Side-chain requirements of an antibody Fv directed at a Paenibacillus macerans winged helix protein

The target was a winged helix-turn-helix domain-containing protein from Paenibacillus macerans, possibly one domain of a longer chain: MKNDLPCALSHSEILLLTRLTENLGHIVRYNELLSVLFTEISVSDLQVYISRLRKKIEENPRKPKYLISIKGIGYMLMANRK

The starting binder was an antibody Fv, with VH and VL each numbered sequentially: VH: QVQLQQPGTDLVKPGASVKLSCKASGYTFTDFYMHWVKQRPGQGLEWIGNIFPDVDKINQNEKFKNKATLTVDKSSSTAYMHLSSLTSEDSAVYYCAIKKRPKSYWGQGTTLTVSS VL: DIVMTQSQKFMSTSVGDRVSVTCKASQNILNLLAWYQQKPGQSPKALIYSASNRASGVPDRFTGSGSGTDFTLTISDVQSEDLTEYFCEQSYESTRTFGGGTKLEIK

A model of the two together, with the target as the first chain:
């Protein structure tokens, strides 16, 4: 995550991040992520929320280190590396 | 409370253009797709497209590709739909809507009449 | 585009009956289907989201079921205010589509 930046998260971003954090280091499938949101969107529309979240938590959103796509399956939030 | 405010009616000449507005309040405007739906008199609902206000991502029905242009003004929480080259087939009620569980919110609709 | 088919444009029923409105998708849409009610002169109102979840304020007599391609809205104990029009909508693709609508009429 970004170093102590005062980045306000939207309600949708909090919901997604919470579920990803609850499953840290494990894949969360698309339909599980869709189920936590308070809106009706397609799987492809989920990318818009993920992109916005990456801009707030990644040092380089184009080359994410923490919020990883698992193509065709879902997303995963990575634990810190040691 | 979530509200979507649309003007009630608009009367225009064929060949003109019109810019329909939808002013949103009571929720985080940039966190939800804004949808636009057409309904001709006595007919069903036809999805025009949607726009995600934060990044101006647009999904649009190919039927309306050259008819409708979707924009937003984030500072006023207002969505716009520009309709060009109006014909009588464009006479309809136009709704804006968002899908925010556990319900959906719809504007009251703008009745557009295209008449010579 | 995903075609949503409501095969019956009109259905006759009586107050107190049970009626089922059907919607068929041209491909698997999982459970990404909503039902709307529309009364004359009014905006659509969401009844069901995600195939089976009732929207806020919707009476228990409205139930949604199905997944994949075949979906049903069931109204138990039909009331006079239910004699209006119903649309399904898929949100599986970014390009949304509605069914053609089903009007419930008094028998």
């Amino acid at each position: 995550m970004k170093n102590d930046l005062p980045c306000a998260l939207s309600h949708s971003e909090i919901l997604l991040l919470t579920r990803l954090t609850e499953n840290l280091g494990h894949i969360v499938r698309y339909n599980e992520l869709l189920s936590v949101l308070f809106t009706e969107i397609s799987v492809s529309d989920l990318q818009v929320y993920i992109s916005r979240l990456r801009k707030k938590i990644e040092e380089n959103p184009r080359k994410p280190k923490y919020l990883i796509s698992i193509k065709g399956i879902g997303y995963m939030l990575m634990a810190n590396r040691k | 409370q979530v509200q979507l405010q649309q003007p009630g009616t608009d009367l225009v000449k064929p060949g003109a253009s019109v810019k329909l507005s939808c002013k949103a309040s009571g929720y985080t405007f940039t966190d939800f797709y804004m949808h636009w739906v057409k309904q001709r008199p006595g007919q069903g609902l036809e999805w025009i497209g949607n726009i995600f206000p934060d990044v101006d991502k647009i999904n649009q029905n190919e039927k309306f590709k050259n008819k409708a242009t979707l924009t937003v003004d984030k500072s006023s929480s207002t969505a716009y739909m520009h309709l060009s080259s109006l014909t009588s087939e464009d006479s309809a009620v136009y709704y804006c809507a968002i899908k925010k569980r556990p319900k959906s919110y719809w504007g009251q609709g703008t009745t557009l009449t295209v008449s010579s | 585009d995903i075609v949503m088919t409501q095969s019956q444009k009109f259905m006759s029923t009586s107050v107190g009956d049970r009626v089922s409105v059907t919607c068929k998708a041209s491909q698997n849409i999982l459970n990404l289907l909503a039902w709307y009610q529309q009364k004359p002169g009014q905006s659509p109102k969401a009844l069901i989201y995600s195939a089976s979840n009732r929207a806020s304020g919707v009476p228990d007599r409205f139930t949604g079921s199905g997944s994949g391609t075949d979906f049903t809205l069931t109204i138990s104990d039909v009331q006079s205010e239910d004699l209006t029009e119903y649309f399904c909508e898929q949100s599986y693709e970014s390009t949304r589509t509605f069914g053609g609508g089903t009007k419930l009429e008094i028998k």

The site centred on the target's L37–S42 loop and the following helix, which carries S44, D45, V48, Y49 and R52. VH met both elements and also reached target S10 and S12, while VL lay against target E40, S42, S44 and D45. All structures and binding outcomes described here were computed, not measured. Each step was compared with the parent, the best design up to that point.

The first step, VL S94->F, replaced a CDR-L3 serine that hydrogen-bonded to target S42, S44 and D45. The substitution was predicted to reduce affinity sharply and was discarded. No reliable complex could be modelled, probably because a bulky ring without a hydroxyl fitted poorly among these polar side chains.

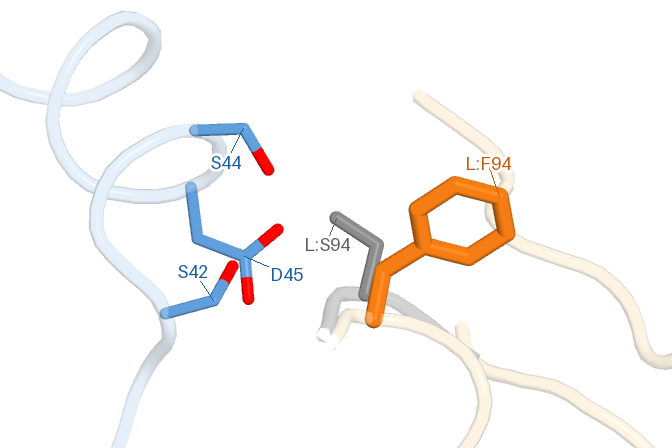
VL S94->F beside target S42, S44 and D45, with the old side chain in gray, the new one in orange and target residues in blue. The close-ups each come from a single predicted structure, whose polar contacts are dashed; the text counts only contacts that most of the models share.

VL S94->T altered the same serine and its hydrogen-bond network. Introducing it lowered the predicted affinity, and serine was retained. Threonine bonded only to target S44, suggesting that even an added methyl group kept the hydroxyl from reaching its other partners.

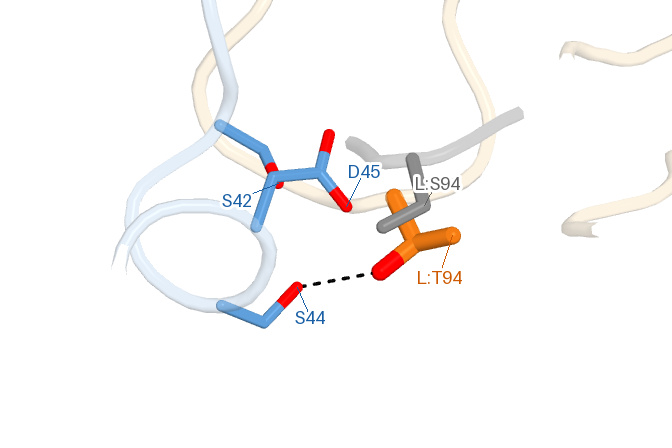
VL S94->T beside target S42, S44 and D45.

VH K100->R changed a CDR-H3 lysine that only grazed target F38. In the model this was a neutral mutation, and it was not adopted. Arginine made equally little contact, as might be expected of a peripheral position whose charge was preserved.

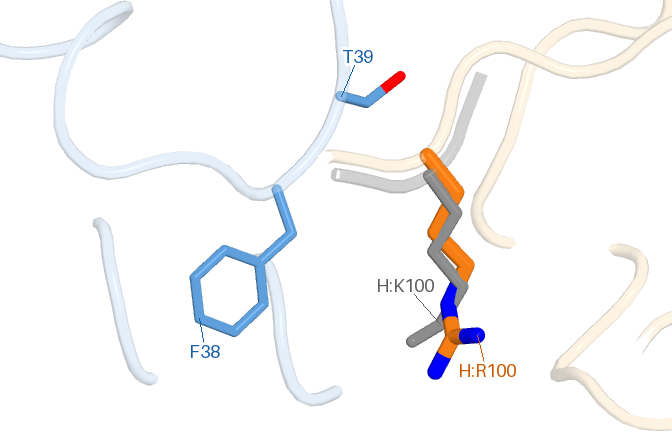
VH K100->R near target F38 and T39.

VH R101->E + VL R96->L replaced two arginines. VH R101 hydrogen-bonded to the backbone of target L37 and F38, packed against F38 and E40, and formed a salt bridge with E40; VL R96 bonded to the target E40 backbone and paired with D45. The modelled complex seemed far more loosely bound, and the pair was rejected. No dependable pose emerged. Removing positive charge and adding a carboxylate beside an acidic surface was a plausible cause, although the two contributions could not be separated.

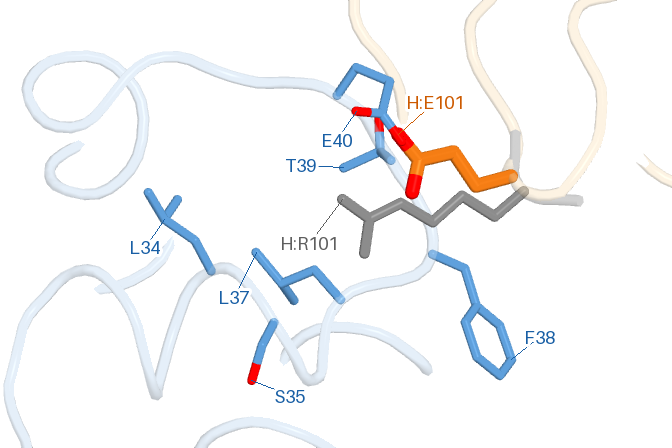
VH R101->E placed on the parent's pose, near target L37, F38, T39 and E40.

VH D54->S + VH R101->S altered that CDR-H3 arginine again, along with a CDR-H2 aspartate that packed and formed a salt bridge with target R52. The predicted outcome was a large loss of affinity, and the parent stood. The binding mode was again uncertain. Serine could replace neither salt bridge, and either loss might have been responsible.

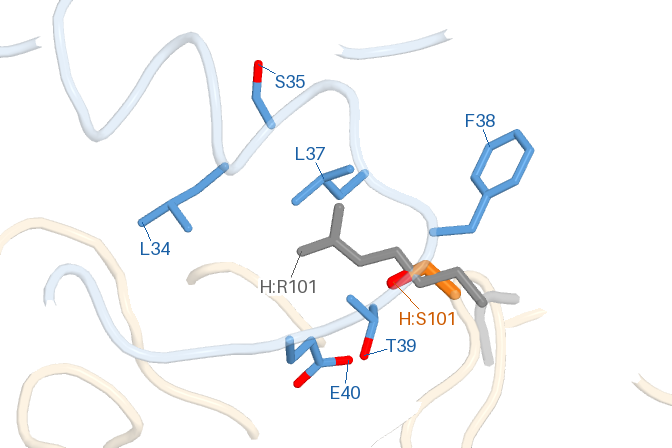
VH R101->S near target L37, F38, T39 and E40.

VH F52->L + VL L30->Q combined changes to a CDR-H2 phenylalanine lying on target V48, Y49 and R52 and a CDR-L1 leucine with no stable contact. The pair was predicted to enhance affinity and was carried forward. VH L52 packed on target Y49, VH Y33 gained contact with that same ring, and VL Q30 hydrogen-bonded to target N31. The smaller leucine may have let VH Y33 settle closer while the amide found a new partner, but neither mutation was tested alone.

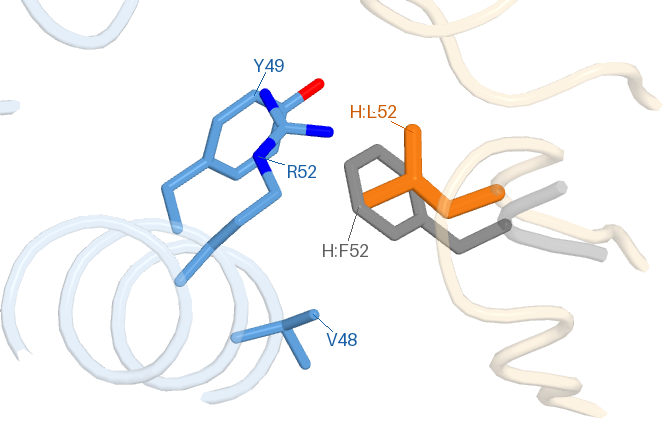
VH F52->L beside target V48, Y49 and R52.

VH D54->W replaced the aspartate paired with target R52, this time singly. Introducing it greatly lowered the computed affinity, and it was discarded. Tryptophan still packed on target R52 but could not form the salt bridge. VH T30 and VH D31 lost hydrogen bonds to target R52 and S12, respectively, and VH Y33 left target Y49. Lost charge and added bulk probably outweighed a new bond from VH R101 to the target L34 backbone.

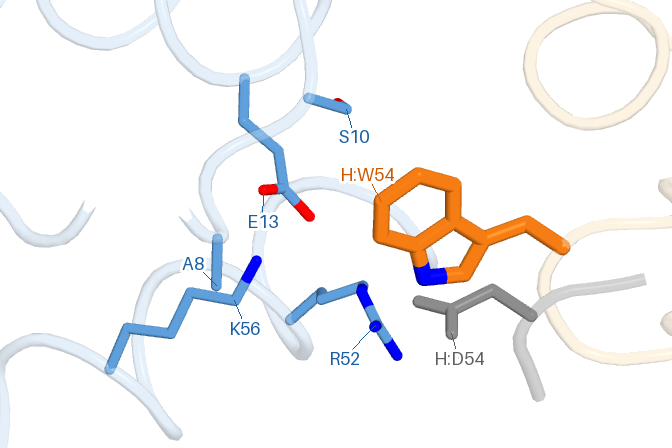
VH D54->W near target S10, E13 and R52.

VL Y92->R changed a CDR-L3 tyrosine in marginal contact with target S42 and V43. The predicted effect on binding was neutral, so the parent was kept. Arginine only brushed target S42, and the bond from VL Q30 to target N31 disappeared without evident cost, suggesting that this bond contributed little alone.

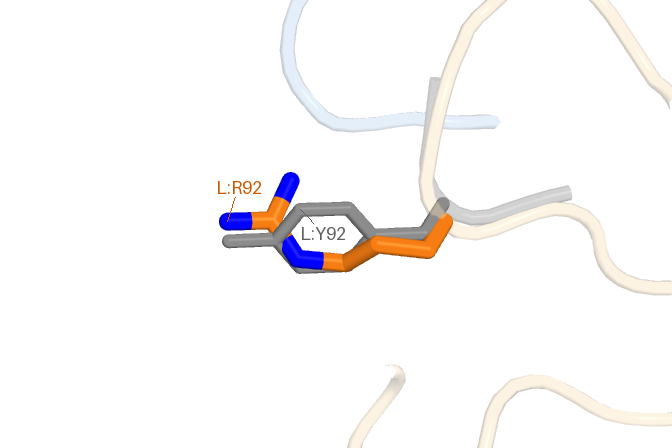
VL Y92->R, with no target residue close enough to be drawn.

VH K57->H altered a CDR-H2 lysine that rested on target V48. With it, the modelled complex seemed more tightly bound, and this design became the parent. Histidine packed on the same valine, so the contacts did not explain the gain. A compact, largely uncharged ring may have suited that nonpolar spot better than a flexible cation.

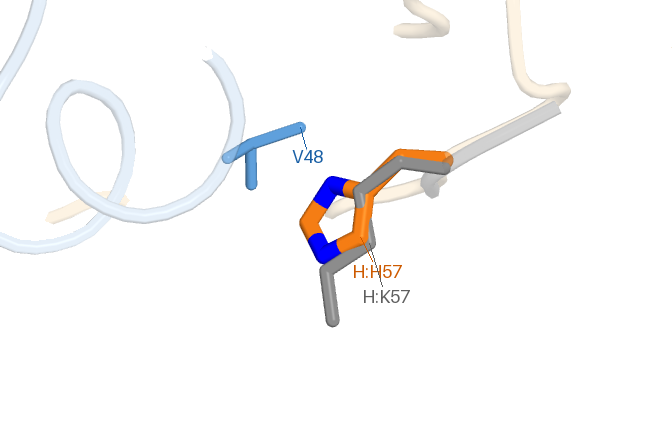
VH K57->H beside target V48.

VL L32->Q replaced a CDR-L1 leucine that scarcely reached target L34. The predicted outcome was a gain of affinity, and the mutation was carried forward. Glutamine hydrogen-bonded to the backbone of target I41, apparently turning an underused hydrophobic position into a polar attachment to the loop.

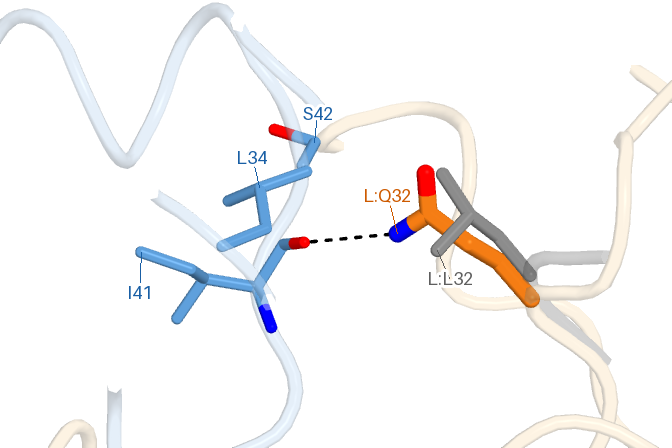
VL L32->Q near target L34, I41 and S42.

VH H57->R revisited the histidine on target V48. The substitution was predicted to reduce affinity, and histidine stayed. Arginine still packed on the valine, while VH L52 lost a contact it had by then made with target R52, and VH D54 moved away from the like-charged target E13. Since both lysine and arginine fared worse than histidine, long cationic side chains seemed less suitable here.

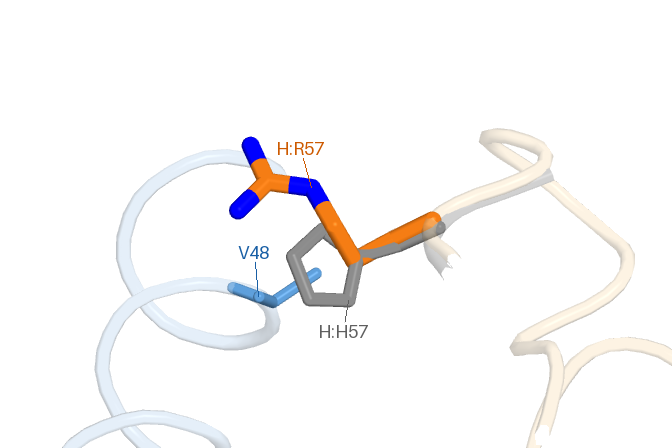
VH H57->R beside target V48.

VH T30->A changed a CDR-H1 threonine whose backbone hydrogen-bonded to target R52. Introducing it kept the predicted affinity about level, and it was not adopted. Alanine made only faint contact, and packing of VH D31 on target S12 and VH L52 on target R52 lapsed. These contacts appeared dispensable, which also argued against the last of them explaining the preceding step.

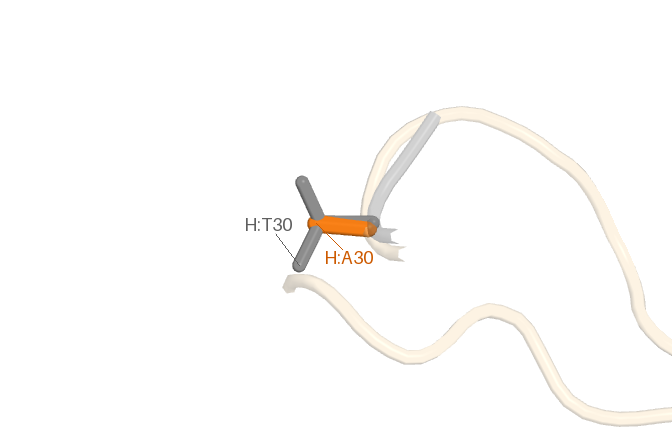
VH T30->A, with no target residue close enough to be drawn.

VH F32->L + VL Y92->S reduced two aromatic residues, the first packed on target T39 and the second skimming target S42 and V43. Together they were computed to be neutral for binding, leaving the parent in place. Both replacements preserved those contacts, although VL Y49 lost its packing on target E40. Neither ring seemed essential.

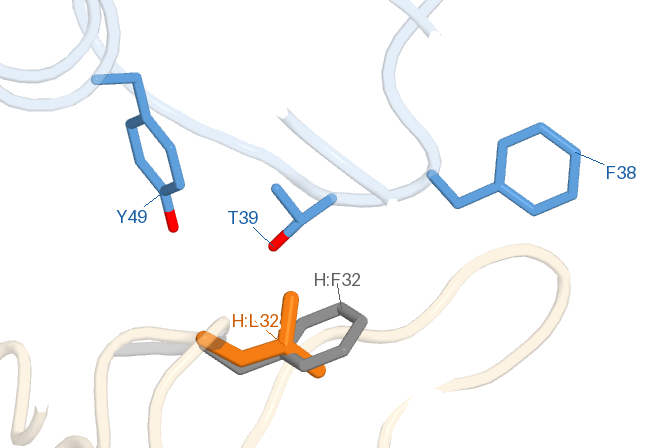
VH F32->L near target F38, T39 and Y49.

VH K99->R + VL Q32->V altered two residues on the target loop. The lysine packed on target E40 and bonded through its backbone to T39, and the glutamine held the target I41 backbone. The modelled complex seemed much more loosely bound, and both mutations were dropped. Arginine kept the backbone bond but lost the packing, while valine could not hydrogen-bond and merely grazed target E40. The loss agreed with the earlier benefit of glutamine, but arginine may also have contributed.

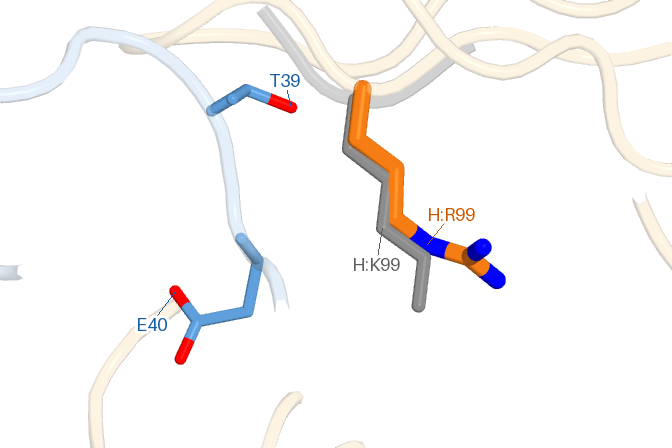
VH K99->R beside target T39 and E40.

VH V55->G removed a CDR-H2 side chain that packed on target R52. The predicted outcome was essentially no change in affinity, and valine was retained. Glycine made no lasting contact, and target R52 lost its salt bridge with VH D31 and its packing with VH D54. It gained hydrogen bonds to the backbone of VH P53 and VH D54, which may have compensated.

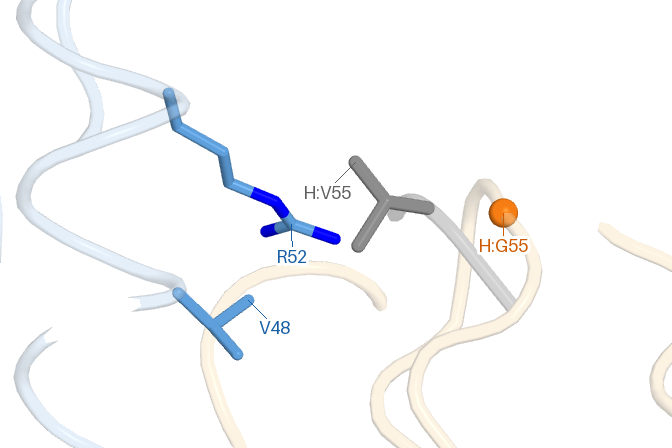
VH V55->G near target V48 and R52.

VL S91->R replaced a CDR-L3 serine lying just at the edge of contact with target E40, I41 and S42. The substitution was predicted to reduce affinity and was rejected. Arginine packed and formed a salt bridge with target E40, and VH F32 gained contact with target F38. However, the bonds from VH K99 to target T39 and from VL Q32 to target I41 were lost, suggesting that the long side chain disturbed the fit around the loop.

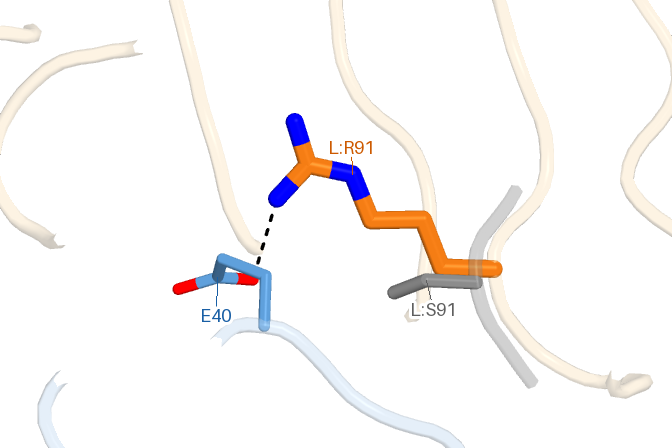
VL S91->R beside target E40.

VL R96->N changed the arginine that bonded to the target E40 backbone and paired with D45. Introducing it left the predicted affinity about the same, and the parent was kept. Asparagine had no persistent contact, but VH Y33 gained a hydrogen bond to target D45, perhaps offsetting the loss. This tolerance pointed towards VH R101->E as the more damaging half of the earlier double mutation, although the replacement and the parent differed.

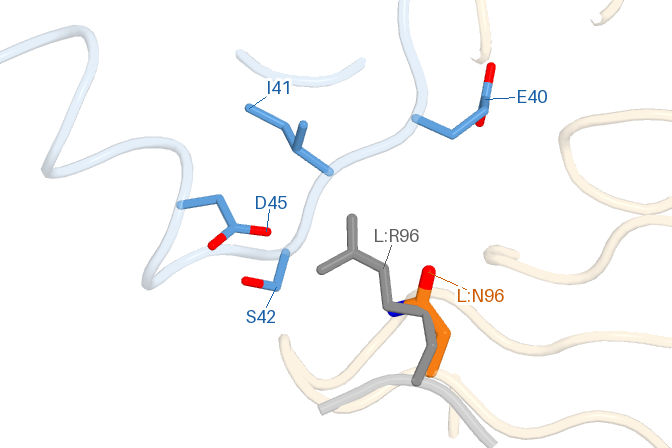
VL R96->N near target E40, I41, S42 and D45.

The best design carried VH F52->L + VH K57->H + VL L30->Q + VL L32->Q, had a confidently modelled interface and was predicted to bind far better than the starting Fv: VH: QVQLQQPGTDLVKPGASVKLSCKASGYTFTDFYMHWVKQRPGQGLEWIGNILPDVDHINQNEKFKNKATLTVDKSSSTAYMHLSSLTSEDSAVYYCAIKKRPKSYWGQGTTLTVSS VL: DIVMTQSQKFMSTSVGDRVSVTCKASQNIQNQLAWYQQKPGQSPKALIYSASNRASGVPDRFTGSGSGTDFTLTISDVQSEDLTEYFCEQSYESTRTFGGGTKLEIK

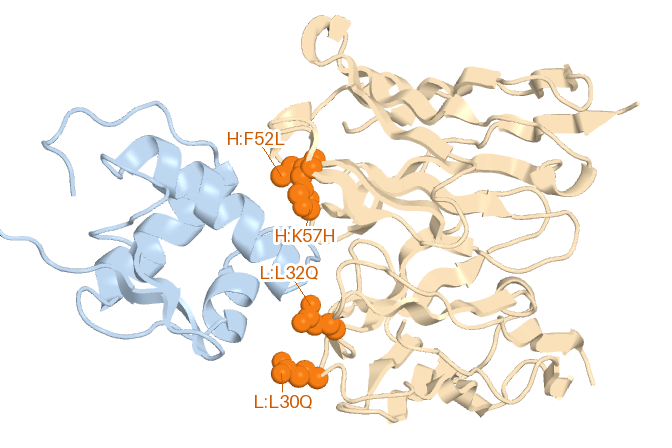
The final complex, with the target in pale blue, the binder in pale orange and the side chains that differ from the start as orange spheres.

Overall, the predictions favored a binder that met the target loop with well-placed polar groups. This meant a small hydroxyl at VL 94 for target S42, S44 and D45, and a glutamine at VL 32 for the target I41 backbone. They also favored keeping VH R101 and VH K99 against target E40, although both were changed only in pairs. Along the helix, they favored an aspartate at VH 54 opposite target R52 and a histidine at VH 57 on target V48. Leucine at VH 52, beside target Y49, and glutamine at VL 30 were supported only jointly.

VH 30, 32, 55 and 100 and VL 92 and 96 tolerated the replacements tried. The changes to avoid, on these predictions, were enlarging VL S94, putting a bulky aromatic in place of VH D54, placing a long cation at VH 57 and crowding the loop with arginine at VL 91, where a new salt bridge came at the expense of existing hydrogen bonds.